# Reshaping a nanobody against a plasmid stabilization protein

The surface at issue is a stretch of helices beside a short strand, with a mix of charged, polar and hydrophobic side chains. It belongs to a plasmid stabilization protein from Geobacteraceae, possibly just one domain of it.

Target sequence: MNIRFLEPAQNELDDAFDWYEMEQSGLGHRFLAEIQSALKRITVFPDSCSVIAPGLRRCMTRKFPYILVYGVERDTVIVVAVAHMHRRPRYWQGR

Starting nanobody: QVQLQESGGGLVQAGGSLRLSCAASGTTISSKSMGWYRQAPGKQREWVAGISSGGGTYYADFVKGRFTISRDNAKNTVFLQMNSLKPEDTAVYYCNRRANLPLNYDAPWGKGTQVTVSS

Predicted structure:
Amino acid sequence: MNIRFLEPAQNELDDAFDWYEMEQSGLGHRFLAEIQSALKRITVFPDSCSVIAPGLRRCMTRKFPYILVYGVERDTVIVVAVAHMHRRPRYWQGR
Amino acid sequence: QVQLQESGGGLVQAGGSLRLSCAASGTTISSKSMGWYRQAPGKQREWVAGISSGGGTYYADFVKGRFTISRDNAKNTVFLQMNSLKPEDTAVYYCNRRANLPLNYDAPWGKGTQVTVSS
Repeated sequence: MNIRFLEPAQNELDDAFDWYEMEQSGLGHRFLAEIQSALKRITVFPDSCSVIAPGLRRCMTRKFPYILVYGVERDTVIVVAVAHMHRRPRYWQGR
Repeated sequence: QVQLQESGGGLVQAGGSLRLSCAASGTTISSKSMGWYRQAPGKQREWVAGISSGGGTYYADFVKGRFTISRDNAKNTVFLQMNSLKPEDTAVYYCNRRANLPLNYDAPWGKGTQVTVSS
């Protein structure tokens, strides 16, 4: 399966990476590795994560307080949000 | 197709300054998180500085206080002002998106721009 990020989701990923690298050198790369691991699970088992709205699911990262909100169109995983768990629920609606 | 072109490198004496530019084509980088990286011979590419989509700036400890990252949204360009250069700063400098994931994508690495600092 292919993976595509909506622009706001890509920006959230970039900002989280920068924030973790500010906290500790190398921590942002560990965060990216965790996002990569979650995306691999999604591409193998696209229906295994919780449904949160029609056509949208969320997958929790294991080691970081982040959620991937995604949908599947044809053979493509579309990442709608890379959200910190403490953000307002559903702040990504309308994307 | 997305292309990134670095420029502004050159030969400079220790203590000198250079301003690097990163121009993008095939994509808009003005609203994206971007970074500068460098690679010295025989070493891995390492992160130098970043600028977030919201304009926040971030620096590796080894350049803090000497380098400044900025962007010009109208020109779709990111800059790295390098002051108080040291011979240890000698490397090829590259720009790219910050959170580049191996799976997907996006902007390929450019050819970079050589910075050489002589003592």

Residues are numbered sequentially along each chain, not by an antibody scheme. Every structure and every shift in binding here is computed from modelled interfaces, not measured. Each step alters the best design so far, called the current lead. At the outset that is the starting nanobody, which has no reliable position on the target.

## S33→Y/Y58→V/R97→T

What happens if all three of the binder's CDR loops change at once? S33 in CDR1, Y58 in CDR2 and R97 in CDR3 have no dependable contacts to compare. Predicted affinity decreases. The binder's position remains uncertain, and no single change can be blamed.

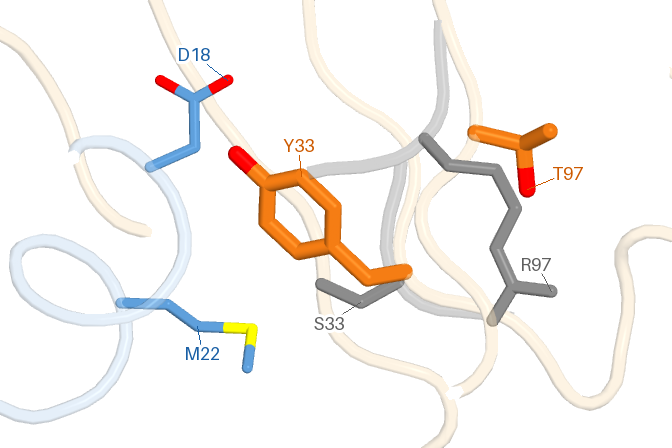
S33→Y and R97→T near target D18 and M22, with the old binder laid onto the new pose; in close-ups, old side chains are gray, new ones orange and target residues blue. Only one of the repeated predictions is pictured each time, with dashes for its possible hydrogen bonds; the discussion ignores those that don't recur across predictions.

## S33→Y

How does the tyrosine fare alone, replacing the small serine with no known partner? Again predicted affinity falls. No trustworthy pose emerges, so contacts cannot explain why.

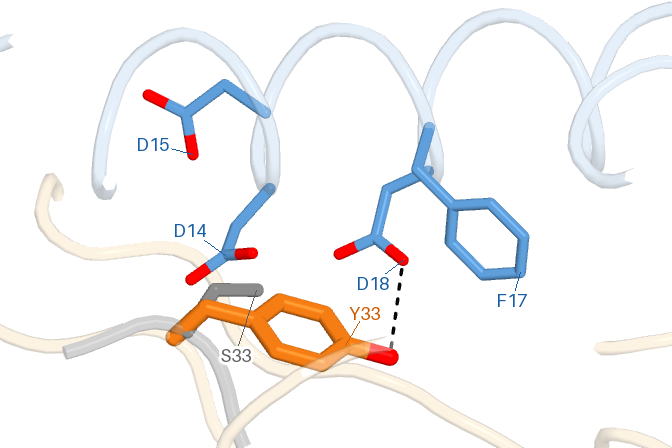
S33→Y with target D14, D15, F17 and D18.

## S33→Y/Y105→F

Suppose that tyrosine is paired with removing the hydroxyl from the binder's Y105, a CDR3 residue whose contacts are also unknown? The pair lowers predicted affinity and leaves the pose unsettled. All three variants carrying Y33 have fallen behind, hinting that the ring is unwelcome there.

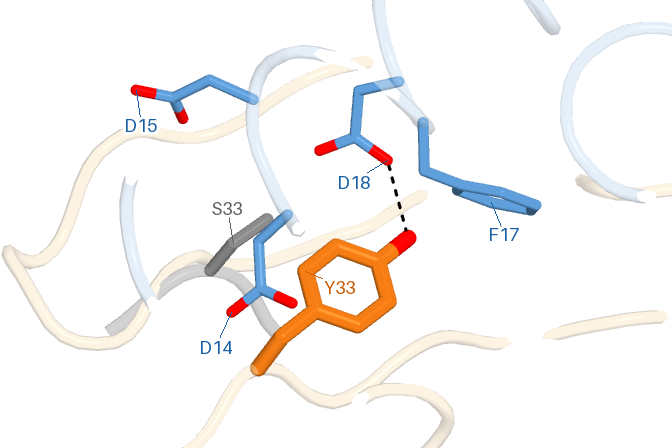
S33→Y beside target D14, D15, F17 and D18.

## Y58→G

What if the binder's Y58, with no established partner, loses its whole side chain? Predicted affinity goes down. The ring may be useful, or glycine may loosen the backbone; without a dependable pose we cannot tell.

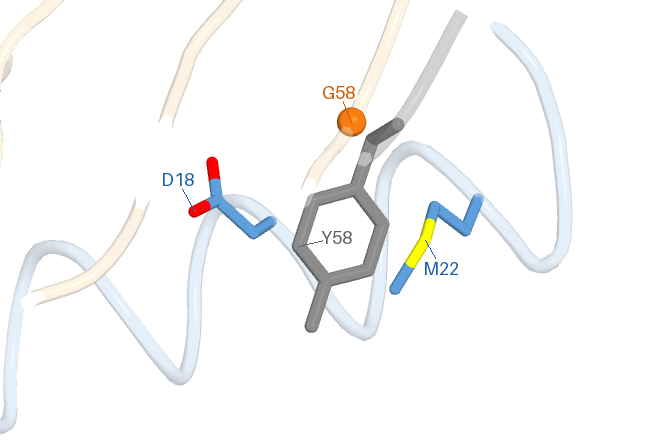
Y58→G with target D18 and M22.

## S53→N/Y105→F

What do two conservative swaps do, at binder S53 in CDR2 and at Y105, neither with assignable contacts? Predicted affinity stays about level. The binder still finds no definite position, and the starting design remains the current lead.

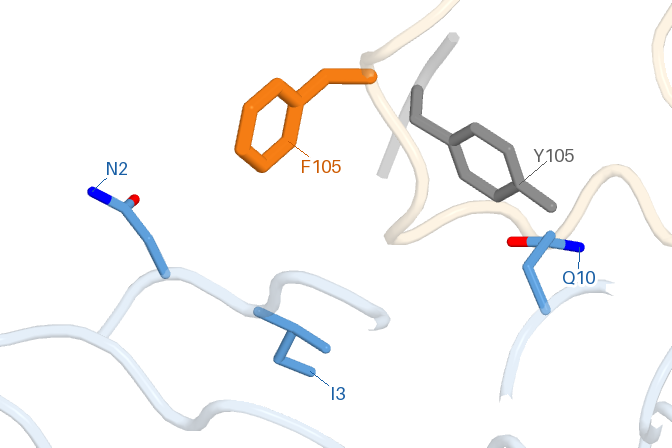
Y105→F with target N2, I3 and Q10.

## S53→R

And if that same unplaced serine becomes a long, positively charged arginine? Predicted affinity increases, and this becomes the current lead.

A credible pose now appears. Binder R53 forms a salt bridge with target D15, and both rests against and hydrogen-bonds to target N11. Arginine probably supplies reach and a charge complementary to this acidic helix, which serine and asparagine lack.

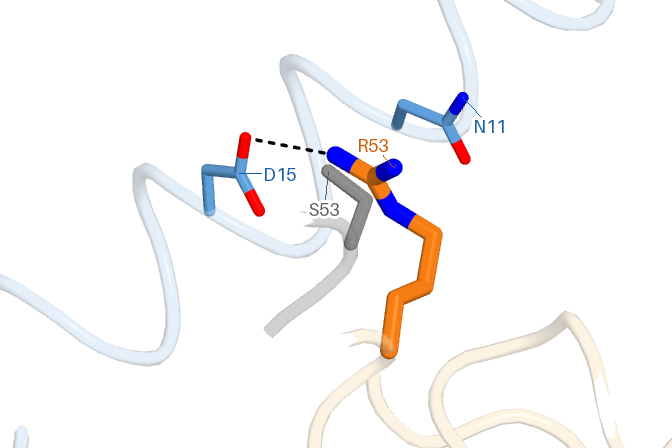
S53→R with target N11 and D15.

## S52→Y/R53→A

What follows from moving the bulk one position along CDR2? Binder S52 only grazes target D18, while R53 holds N11 and D15. There is a large decrease in predicted affinity, and the pose is no longer reliable. Losing the arginine's anchor is a likely cause, though the tyrosine may also crowd the interface.

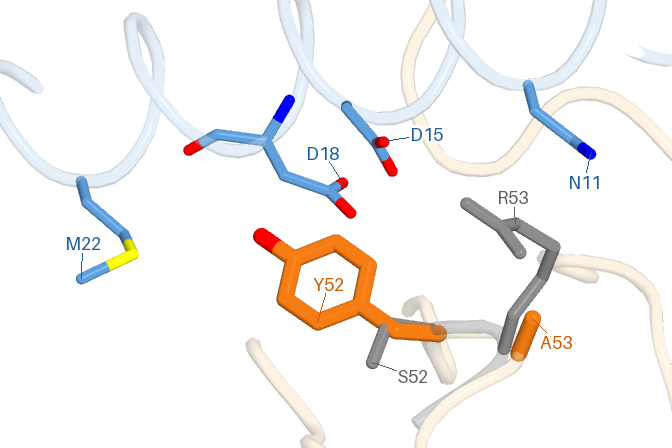
R53→A and S52→Y, laid onto the earlier design's pose, with target N11, D15, D18 and M22.

## A99→Q

Binder A99, in CDR3, nestles among target L13, D14, F17 and L32. How does a longer, polar glutamine fare there? Predicted affinity hardly moves, and alanine stays.

Q99 keeps no lasting contact, and the binder shifts. Its Y58 gains target E21 and its R97 gains E7 and N11, while P102 leaves target Q36 and Y105 loses a backbone hydrogen bond to I3. The gains and losses plausibly cancel.

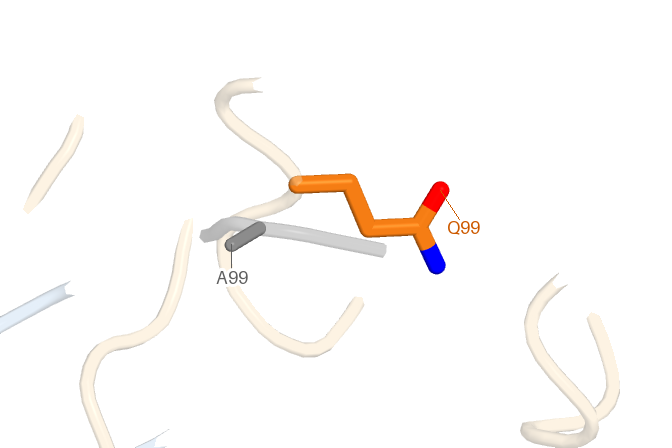
A99→Q, with the old binder laid onto the new pose and no target residue close enough to draw.

## Y58→E

In the current lead, binder Y58 just brushes target M22. What does glutamate do in its place? It reduces predicted affinity, and the pose becomes uncertain. A negative charge may be repelled by target D18 and E21, but the earlier decrease with glycine suggests that losing the ring matters too.

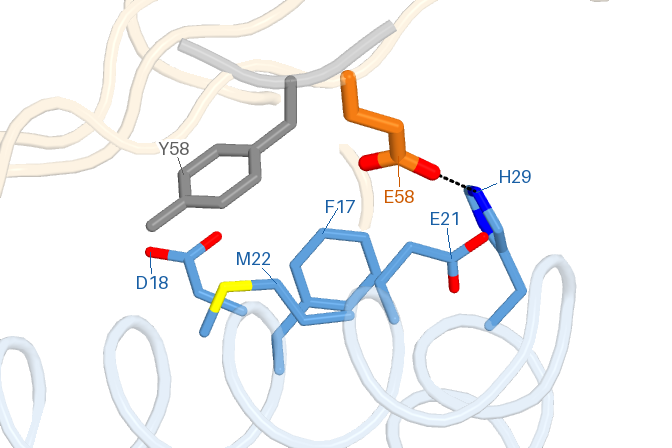
Y58→E with target F17, D18, E21, M22 and H29.

## N100→L

Binder N100, in CDR3, makes only glancing contact with target L32. What about leucine, similar in size but nonpolar? Predicted affinity increases greatly, giving a new current lead.

L100 settles against target D14, F17 and L32, and likely suits that largely greasy patch better than an amide that prefers water. The pose also shifts. Binder Y58 now lies against target F17 and hydrogen-bonds to D18, and R97 forms a salt bridge with E7. In exchange, binder A99, N104 and Y105 lose contacts with target L13, F5 and I3, respectively.

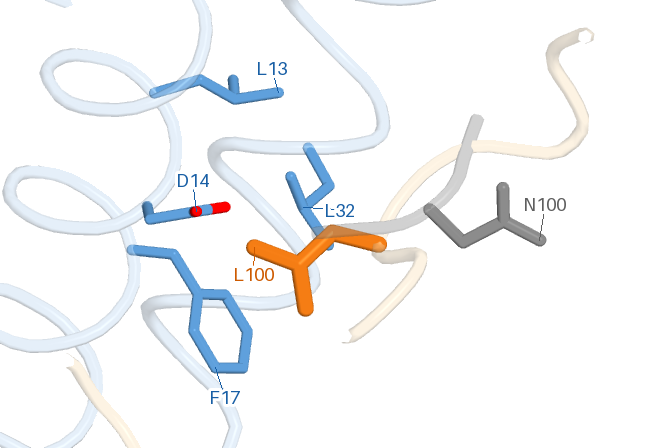
N100→L with target L13, D14, F17 and L32.

## S33→R/Y105→T

Binder S33 now hydrogen-bonds to target D14, and Y105 skims Q10. How do arginine and threonine compare? Together they decrease predicted affinity.

R33 does form a salt bridge with target D18 and presses against D14, while T105 has no stable partner. But the binder shifts: its W47 meets target F17, E21 and H29, while K32 loses its salt bridge to E7, R53 its packing against N11, and Y58 its contact with F17. Position 33 may have little room, as the tyrosine also hinted, though threonine could share the blame.

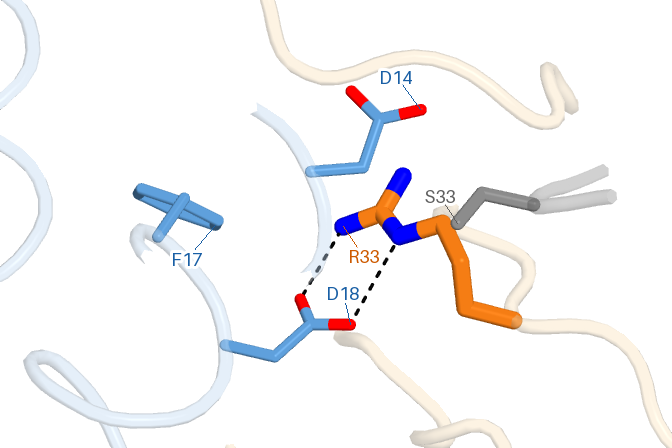
S33→R with target D14, F17 and D18.

## Y58→G

What does glycine do now that binder Y58 spans target F17, D18 and E21 and hydrogen-bonds to D18? Predicted affinity declines. G58 maintains none of these contacts. Tyrosine's broad ring and hydroxyl appear to suit this mixed aromatic and acidic surface, consistent with every replacement tried here.

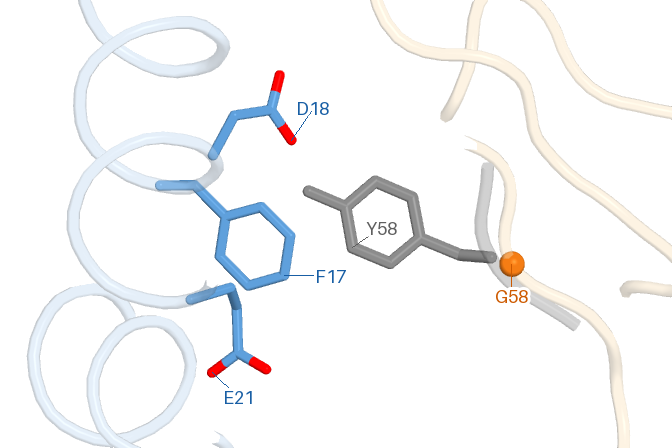
Y58→G with target F17, D18 and E21.

## K32→N/R53→T

Binder K32, in CDR1, forms a salt bridge with target E7, while R53 forms one with D15 and leans on N11. What if both become short and neutral? Predicted affinity drops steeply, and the pose loses its definition. Removing two charge pairs from an acidic face probably explains this, though their shares cannot be separated.

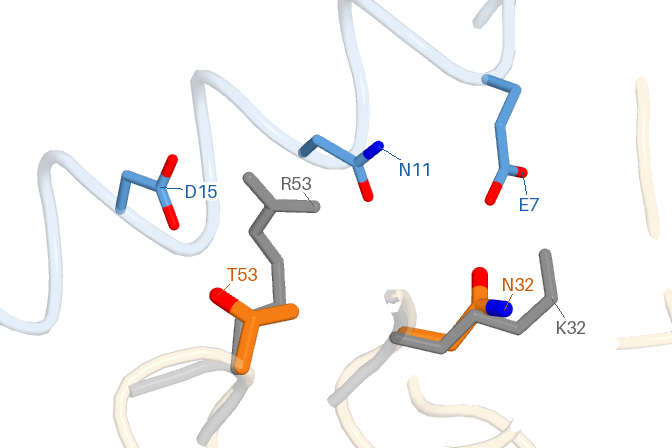
R53→T and K32→N, laid onto the earlier design's pose, with target E7, N11 and D15.

## S52→G/G56→Y/N104→D

How do two CDR2 changes and one in CDR3 combine? Binder S52 lightly touches target D18, G56 has no regular partner, and N104 grazes target I3. Predicted affinity rises, and all three enter the current lead.

Y56 reaches target M22, whose flexible, nonpolar side chain is a natural partner for a ring. G52 still only brushes D18, D104 holds no lasting contact, and binder L101 lets go of target L32. The added ring is a plausible contributor, but this step does not isolate it.

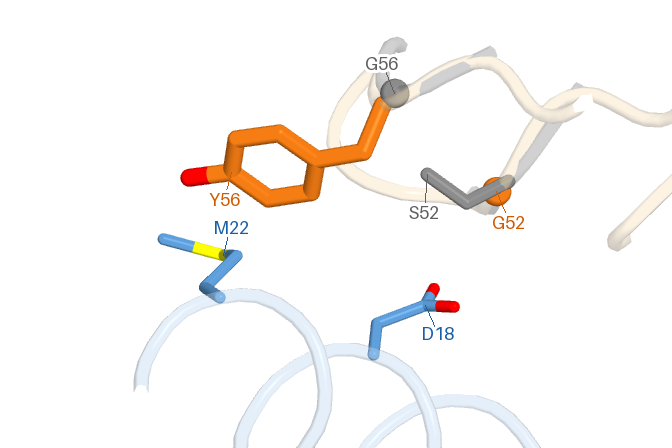
G56→Y and S52→G with target D18 and M22.

## L103→V/A107→D

In CDR3, binder L103 lies against target I3 and F5, while A107 has no consistent contact. What comes of shortening the first and charging the second? The result is an increase in predicted affinity, and both changes are kept.

V103 retains I3 and F5, and D107 finds no regular partner. Nearby, binder L101 regains target L32, D104 makes a backbone-to-backbone hydrogen bond with I3, and D106 forms a salt bridge with R4. Meanwhile, binder K32 loses its bridge to E7, and R97 its bonds to N11 and D14. The loop may fit the target's strand better, but neither change can claim that alone.

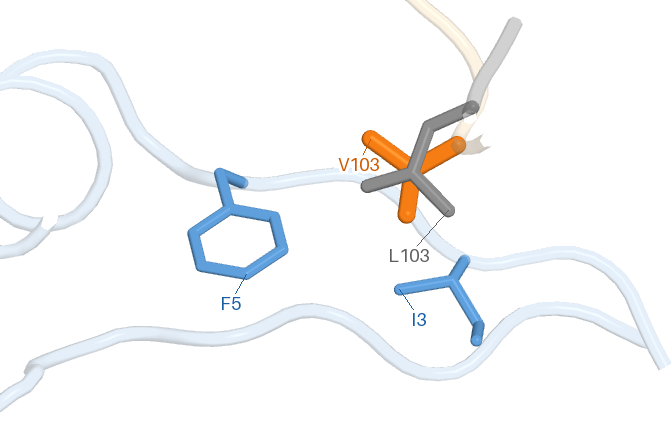
L103→V with target I3 and F5.

## K32→Q

Binder K32 now has only faint contact with target E7 and N11. What happens with neutral glutamine? Predicted affinity decreases, so lysine stays.

Q32 still skims E7, and binder Y105 gains contact with target Q10, so the contacts do not explain the decline. Lysine's charge may attract the acidic helix even without a steady salt bridge.

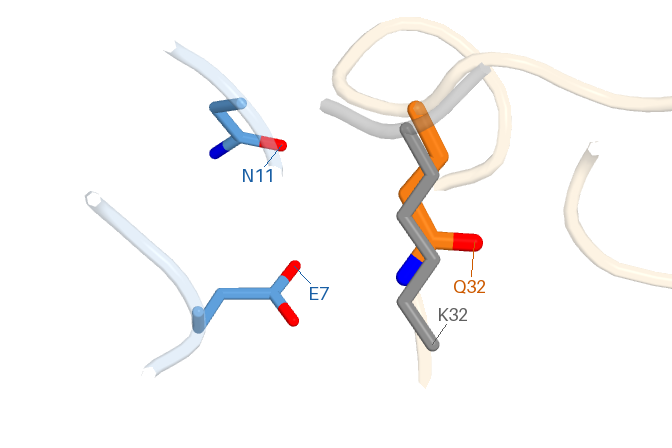
K32→Q with target E7 and N11.

## What this target wants from a binder

The best design carries S52→G/S53→R/G56→Y/N100→L/L103→V/N104→D/A107→D. Its modelled interface is well defined, and its predicted affinity is far above the starting nanobody's.

Final nanobody: QVQLQESGGGLVQAGGSLRLSCAASGTTISSKSMGWYRQAPGKQREWVAGIGRGGYTYYADFVKGRFTISRDNAKNTVFLQMNSLKPEDTAVYYCNRRALLPVDYDDPWGKGTQVTVSS

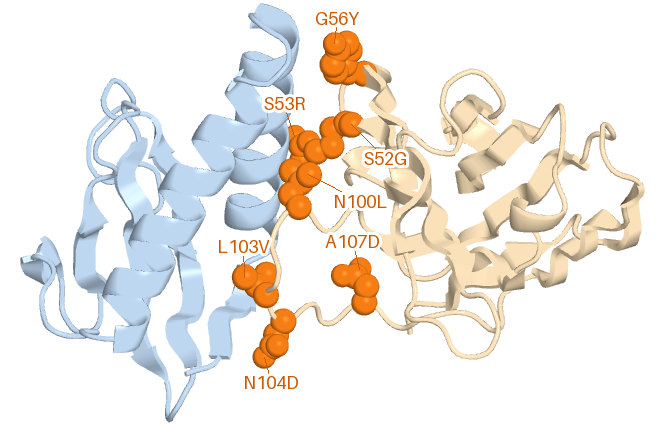
The whole final complex, with the target pale blue, the binder pale orange and side chains that differ from the start as orange spheres.

The predictions favor positive charge facing the target's acidic helix. Binder R53 pairs with target D15 and hydrogen-bonds to N11, R97 pairs with E7, and R98 with D18, with K32 nearby. The small binder S33 hydrogen-bonds to target D14.

They also favor aliphatic CDR3 side chains on the hydrophobic patch: binder L100 against target F17 and L32, L101 against F5, L13 and L32, and V103 against I3 and F5. Tyrosines cover the helix further along, with binder Y58 on target F17, D18 and E21, and Y56 on E21 and M22. At the strand, binder D104 bonds through its backbone to target I3, and D106 pairs with R4. The single changes behind R53 and L100 give the clearest evidence of gains, while several other roles rest on modelled contacts alone.

The predictions argue against bulk at binder position 33, removing the ring at 58, neutralizing 32 or 53, and returning to a polar amide at 100. They also caution against accepting a new salt bridge that comes at the cost of established contacts.